# Shaping a minibinder for a DUF2577 protein

Our target is a DUF2577 domain-containing protein from Lachnospiraceae.

Target sequence: MNGYEKLIKIMRNTGSTSNNVFLVTMESSNSCYLNNLKLEKDDLFISQHLVTGWYIDPETFIKPLEKGDMVILMKLDETKYVVIGRVV

Starting binder: SEDELLSQKEKQQFILVFAQALLDLMKKHGKLEKILDHAGAMDKLIHEAQKDVTLKDFLKLAEKYAKEVADSPEEAQEMMDTVKEYIKQLQ

The predicted pose of the binder on its target:
């Protein structure tokens, strides 16, 4: 069992809402798959700074979100998700 | 040991722990509509955690950003208690 699967199992076993935070890869700048479910532009809230890029500090520009980026996806309700951050 | 550098997989795991703790805090306190307001804090944490960090370093970063996203010191501590509990269960 890899570390991601272990984390999900622990959250489920401790009664947290473990089905609400996911690590996924972007399919495009505004779409991704959660298992077999394609989430598209109308399903996703993406923070504006991930859409346009931003200076995370005065010297460091973080590029806009693009296909292949690994992100943290949060499930808000049955139909809406948030891309809250990009990981490596 | 909390003084050893984290692997990339451990960094990913602990960043997910923080994200889950944030989501739990917002849901518990009826503040879920504010979740996007905290995307900047999430990105800053992720950016800093990509450096060579130990568990001790990560927990200091998590505390810093928990204080930024929480509405009170009590909520920040509640969030940090959640983060520490989830990390303990991974180890």
């Amino acid at each position: 069992m890899n570390g991601y699967e272990k984390l999900i199992k622990i959250m489920r076993n401790t009664g947290s809402t473990s089905n609400n935070v996911f690590l996924v890869t972007m399919e495009s700048s505004n779409s991704c798959y959660l298992n077999n479910l394609k989430l598209e532009k109308d399903d996703l809230f993406i923070s504006q700074h991930l859409v346009t890029g931003w200076y995370i500090d005065p010297e460091t520009f973080i590029k806009p979100l693009e296909k292949g980026d690994m992100v943290i996806l949060m499930k808000l309700d049955e139909t809406k998700y948030v891309v809250i951050g990009r990981v490596v | 040991s909390e003084d050893e550098l984290l692997s990339q997989k451990e960094k990913q795991q602990f960043i997910l722990v923080f994200a889950q703790a944030l989501l739990d805090l917002m849901k518990k306190h009826g503040k879920l509509e504010k979740i996007l307001d905290h995307a900047g804090a999430m990105d800053k944490l992720i950016h800093e955690a990509q450096k060579d960090v130990t568990l001790k370093d990560f927990l200091k970063l998590a505390e810093k950003y928990a204080k930024e996203v929480a509405d009170s010191p009590e909520e920040a501590q509640e969030m940090m208690d959640t983060v520490k509990e989830y990390i303990k269960q991974l180890q």

None of the binders we look at has been made or assayed, so every structure and every effect on binding is a computed prediction.

## 1. L16A+L23V

We begin with L16A+L23V, which is predicted to destabilize the complex severely. In the starting design, these helix 1 leucines cover largely hydrophobic ground: binder L16 meets target Y4, L23 and I72, and binder L23 meets target N20, V21 and M74. Shortening both probably removes useful packing, though the variant cannot be placed reliably enough to read its contacts. The starting design remains our template, the best design so far.

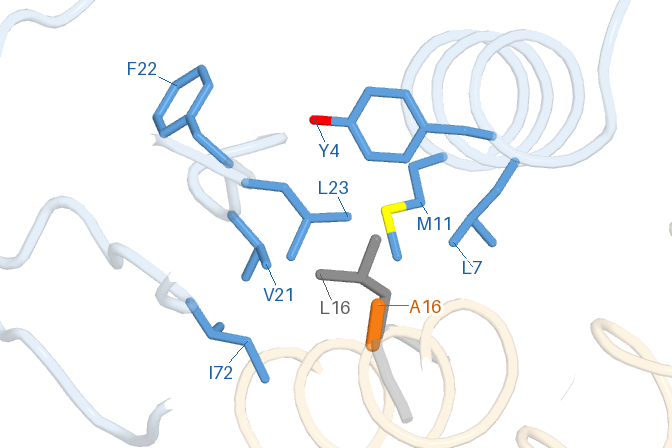
L16A near target Y4, L23 and I72, with the old side chain gray, the new one orange and target residues blue. Throughout, dashed lines are the polar contacts of just the one model drawn; the description keeps to bonds found in a majority of the models.

## 2. A39S

With A39S, on helix 2, predicted binding is improved. The alanine only grazes the target, whereas serine rests against target I84 and hydrogen-bonds to its backbone and to target S47. A small hydroxyl seems to satisfy polar groups that a methyl cannot. S39 joins the template.

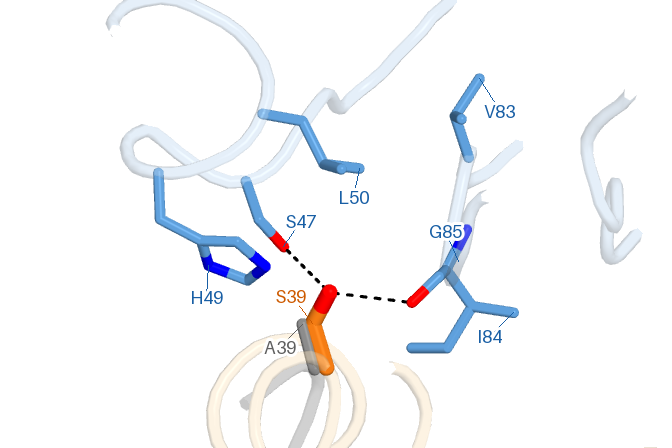
A39S beside target S47, H49 and I84.

## 3. H47F+Y86G

H47F+Y86G leaves predicted binding essentially unchanged. On helix 2, phenylalanine keeps the histidine's contact with target I56 and adds T60. On helix 4, glycine gives up the tyrosine's faint contact with target T14 and S16. The effects may be small, or they may cancel; we keep neither mutation.

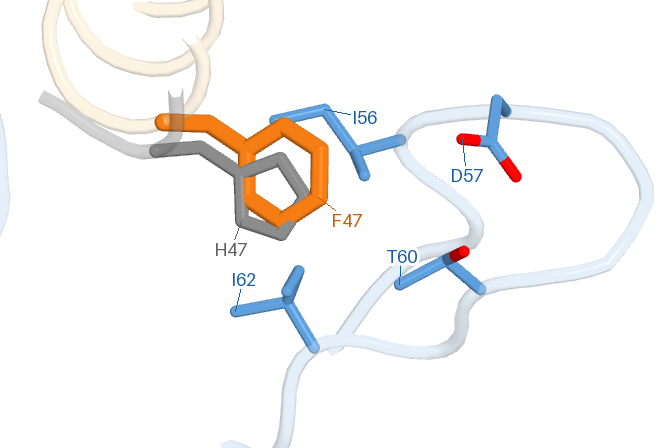
H47F with target I56, T60 and I62.

## 4. M42F

M42F is predicted to destabilize the complex strongly. This helix 2 methionine lies against target I84, and phenylalanine reaches both I84 and I72, so the contacts alone do not explain the loss. Perhaps a rigid ring fits poorly where a flexible chain can adapt. The template keeps M42.

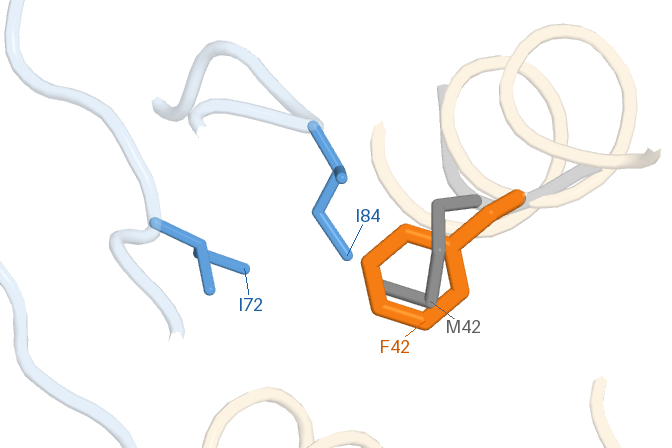
M42F next to target I72 and I84.

## 5. L16I+K44R

For L16I+K44R, predicted binding is about the same. Isoleucine holds on to target Y4 and L23 and trades I72 for L7, one hydrophobic partner for another. On helix 2, arginine retains the lysine's contact with target I56 but loses W54. The pair appears tolerated, but is not carried forward.

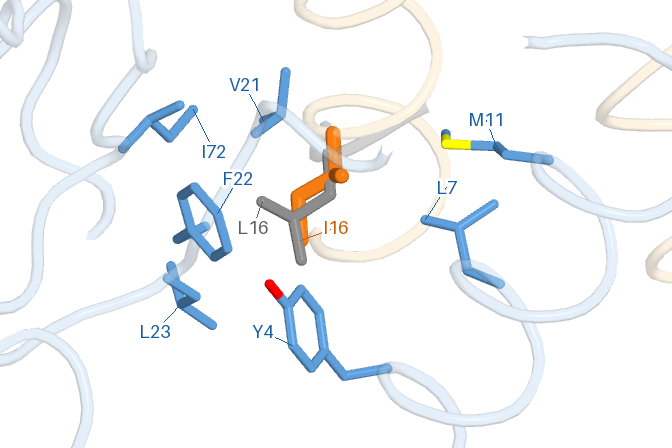
L16I among target Y4, L7, L23 and I72.

## 6. L36V+S39N

Now take L36V+S39N: predicted binding is sharply reduced. Valine, on helix 2, still meets target F45 and V82, with a backbone hydrogen bond to S47 replacing the leucine's packing there. Asparagine loses the serine's bonds to target S47 and I84 and finds no lasting partner. It may be too large for the site, although we cannot separate the two mutations. The template stands.

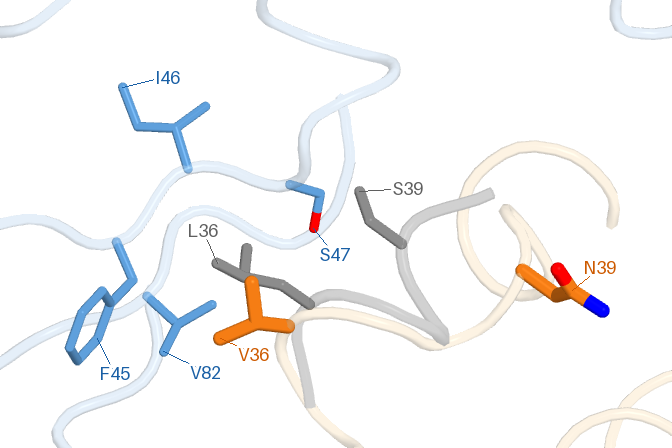
L36V+S39N near target F45, S47 and V82, with the old binder superimposed on the new pose.

## 7. L22F+K27Q+H47P

L22F+K27Q+H47P is predicted to destabilize the complex greatly. On helix 1, F22 makes fuller contact with target M74, while position 27 stays peripheral. P47 still touches target I56, but binder S39 and D43 lose their hydrogen bonds to the target backbone at I84 and R86. A proline at this point may distort helix 2. We discard all three mutations.

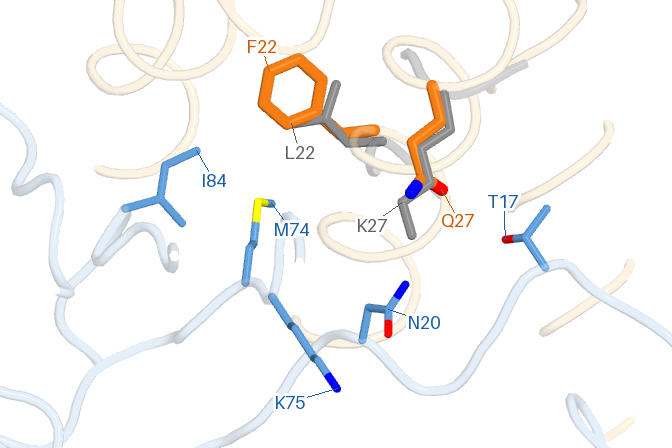
L22F+K27Q with target T17, N20, M74 and K75.

## 8. L23Y+G40P

L23Y+G40P is predicted to stabilize the complex. Tyrosine keeps the leucine's contacts with target N20 and M74, adds V21 and hydrogen-bonds to the backbone of K75. Proline settles against target H49 and W54, which glycine hardly reaches.

Why might proline suit this part of helix 2? Its ring plausibly offers those aromatic side chains a surface to lean on. Binder S39 loses its bond to target S47, yet the pair comes out ahead, and both mutations enter the template.

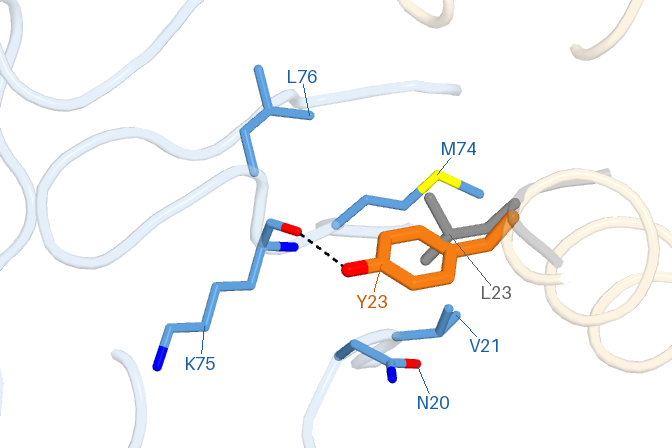
L23Y beside target N20, V21, M74 and K75.

## 9. L16F+Q20F+P40S

Predicted binding is reduced by L16F+Q20F+P40S. F16 spreads onto target I8, V21, F22 and L23 but leaves I72. On the same helix, F20 cannot make the glutamine's hydrogen bonds to target S18 and N20. S40, meanwhile, keeps target W54 but loses H49. The added hydrophobic contact apparently fails to repay these losses, and the template stays.

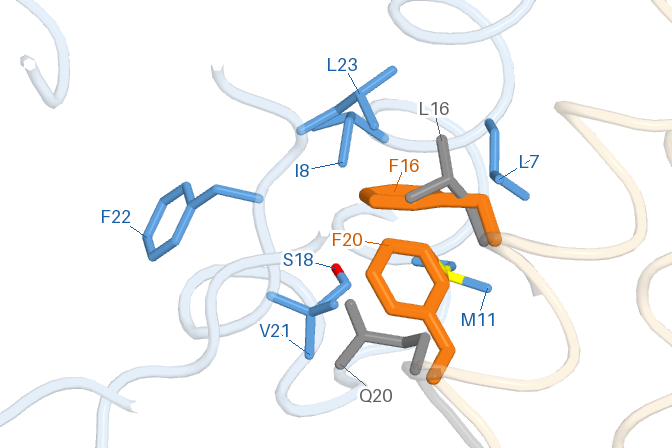
L16F+Q20F among target L7, M11, S18 and V21.

## 10. S39A

When S39A restores the original alanine, predicted binding is reduced. Contact with target I84 survives, but the hydrogen bond to its backbone goes. Remember that this template already lacks the serine's bond to target S47, so the comparison suggests that the I84 bond is valuable in itself. We keep S39.

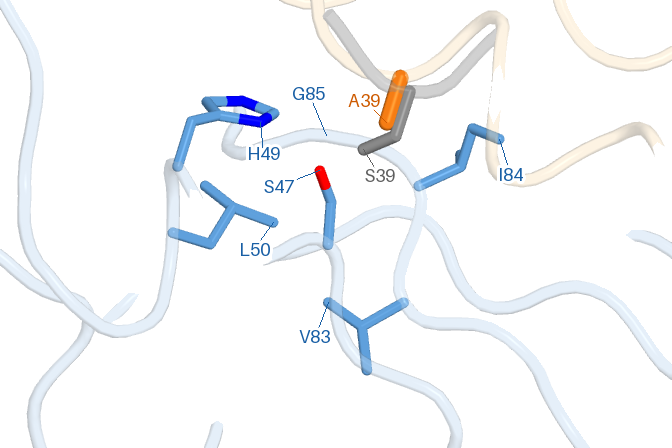
S39A with target S47, I84 and G85.

## 11. L16V+M42S

L16V+M42S is predicted to destabilize the complex. Valine reaches target Y4 and L7 but no longer I72, and binder A19 loses that partner too. Serine still touches target I84, though it offers much less nonpolar surface than methionine. Thinner hydrophobic packing is a likely cause, and neither mutation is retained.

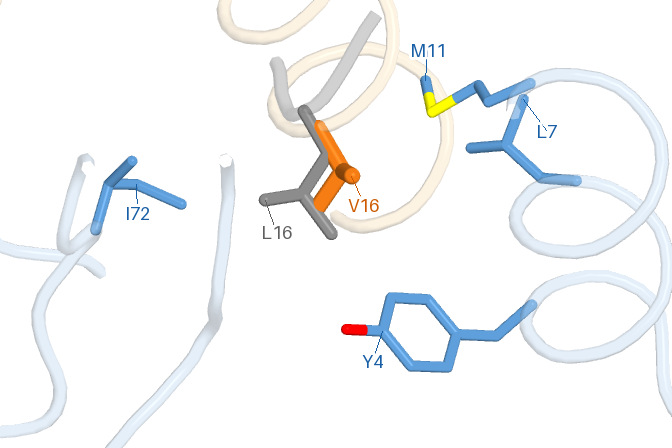
L16V near target Y4, L7 and I72.

## 12. Q20V+I35Y+Y86N

With Q20V+I35Y+Y86N, predicted binding is greatly reduced. Valine stays against target M11 and V21 but forfeits the glutamine's hydrogen bonds to S18 and N20. Position 35, on helix 2, shifts from target M74 to I84, and N86 lacks the bond that the template's tyrosine makes to target S16. Any of these could contribute, and we return to the template.

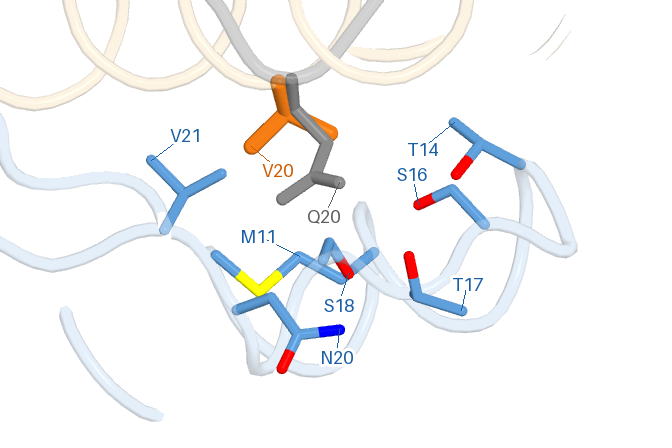
Q20V among target M11, S18, N20 and V21.

## 13. I35L

I35L makes no appreciable difference to predicted binding. Either isomer lies against target M74, which seems to accept both aliphatic shapes. Binder L32 slips away from target L76 without an evident net cost. I35 stays in the template.

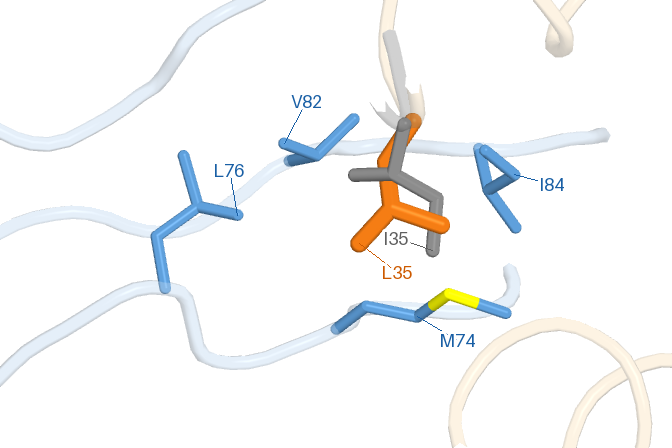
I35L with target M74, L76, V82 and I84.

## 14. Y23L+S39A+A49V

Y23L+S39A+A49V is predicted to destabilize the complex. Removing the two hydroxyls removes the bonds to the target backbone at K75 and I84, and the leucine also falls short of target V21. Position 49, on helix 2, has no persistent target partner before or after. The result fits a role for those backbone bonds, without isolating Y23. The template is retained.

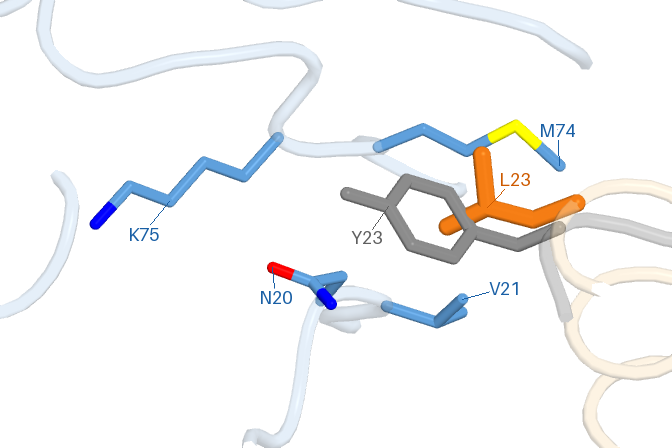
Y23L next to target N20, V21, M74 and K75.

## 15. M42L+K44W+H47W

For M42L+K44W+H47W, predicted binding is reduced. Leucine preserves contact with target I84, and W47 extends from target I56 to T60 and I62. Notice, though, that W44 only brushes target W54 and I56, where the slimmer lysine sits closely. That may be the costly mutation, but all three are set aside.

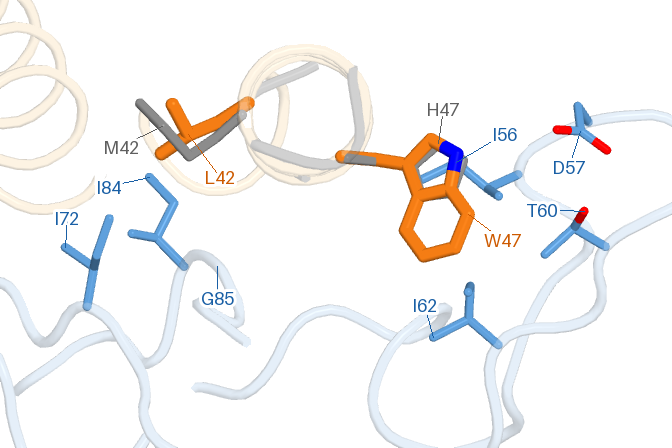
M42L+H47W with target I56, T60, I62 and I84.

## 16. L36I+H47F+L90H

L36I+H47F+L90H is predicted to stabilize the complex. Isoleucine keeps the leucine's partners, target F45, I46, S47 and V82. Phenylalanine reaches beyond target I56 to T60 and I62, a largely nonpolar patch suited to its ring. On helix 4, H90 lets go of target K6, L7 and I10 and merely skims S16.

Since H47F brings no predicted gain alongside Y86G in variant 3, we cannot credit it alone. All three mutations pass into the template.

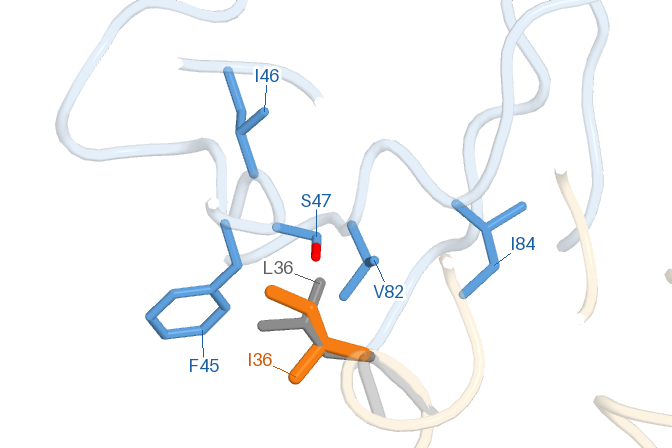
L36I among target F45, I46, S47 and V82.

## 17. K44Y

With K44Y, predicted binding is reduced. Tyrosine meets target W54 and I56 just as lysine does, and binder Y86 even gains a hydrogen bond to target S16, so the contacts offer no clear reason. Taken with the arginine and tryptophan variants, this hints that position 44 prefers a flexible, positively charged chain. K44 stays.

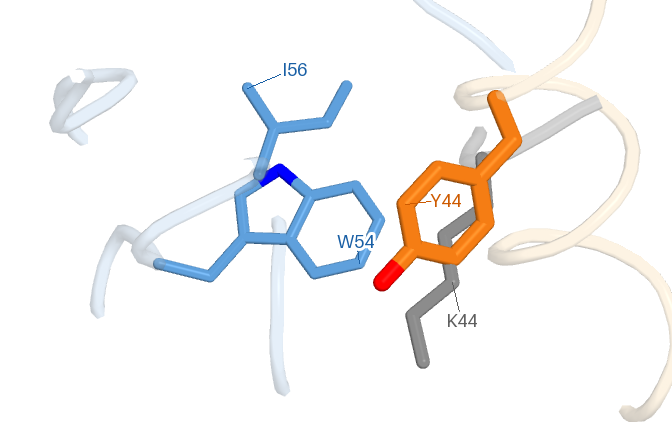
K44Y beside target W54 and I56.

## The resulting design and its lessons

Our best design is variant 16, which carries L23Y+L36I+A39S+G40P+H47F+L90H. Its predicted binding is greatly improved over the start, and its interface is modelled with confidence.

Final binder: SEDELLSQKEKQQFILVFAQALYDLMKKHGKLEKIIDHSPAMDKLIFEAQKDVTLKDFLKLAEKYAKEVADSPEEAQEMMDTVKEYIKQHQ

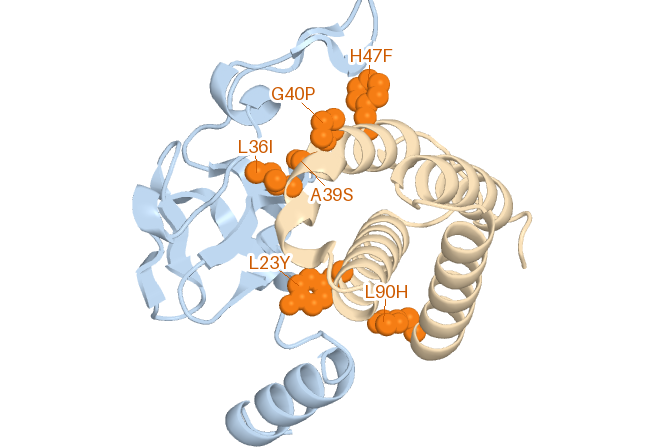
The whole final complex, with the target pale blue, the binder pale orange and side chains that differ from the start as orange spheres.

So what does this target want? Helices 1 and 2 carry the modelled interface. On helix 1, the predictions favor leucine or isoleucine at 16 for hydrophobic packing, glutamine at 20 to bond with target S18 and N20, and tyrosine at 23 to cover target M74 and reach the K75 backbone.

On helix 2, they favor aliphatic side chains at 35 and 36, against target M74, F45 and V82. Serine at 39, bonded to the backbone of target I84, is the best-supported choice, because single mutations test it in both directions. They also favor proline at 40 against target H49 and W54, methionine at 42 on target I84, lysine or perhaps arginine at 44, and phenylalanine at 47 over target I56 and I62. Binder D43 and I46 add contacts around target R86, but are never varied.

As for what to avoid, the predictions argue most directly against alanine at 39, phenylalanine at 42 and tyrosine at 44. Combined mutations give more tentative warnings: avoid shrinking position 16, making 20 nonpolar, enlarging 39 or putting proline at 47. Overall, the predictions favor well-fitted hydrophobic side chains, together with hydroxyls placed to meet the target's backbone.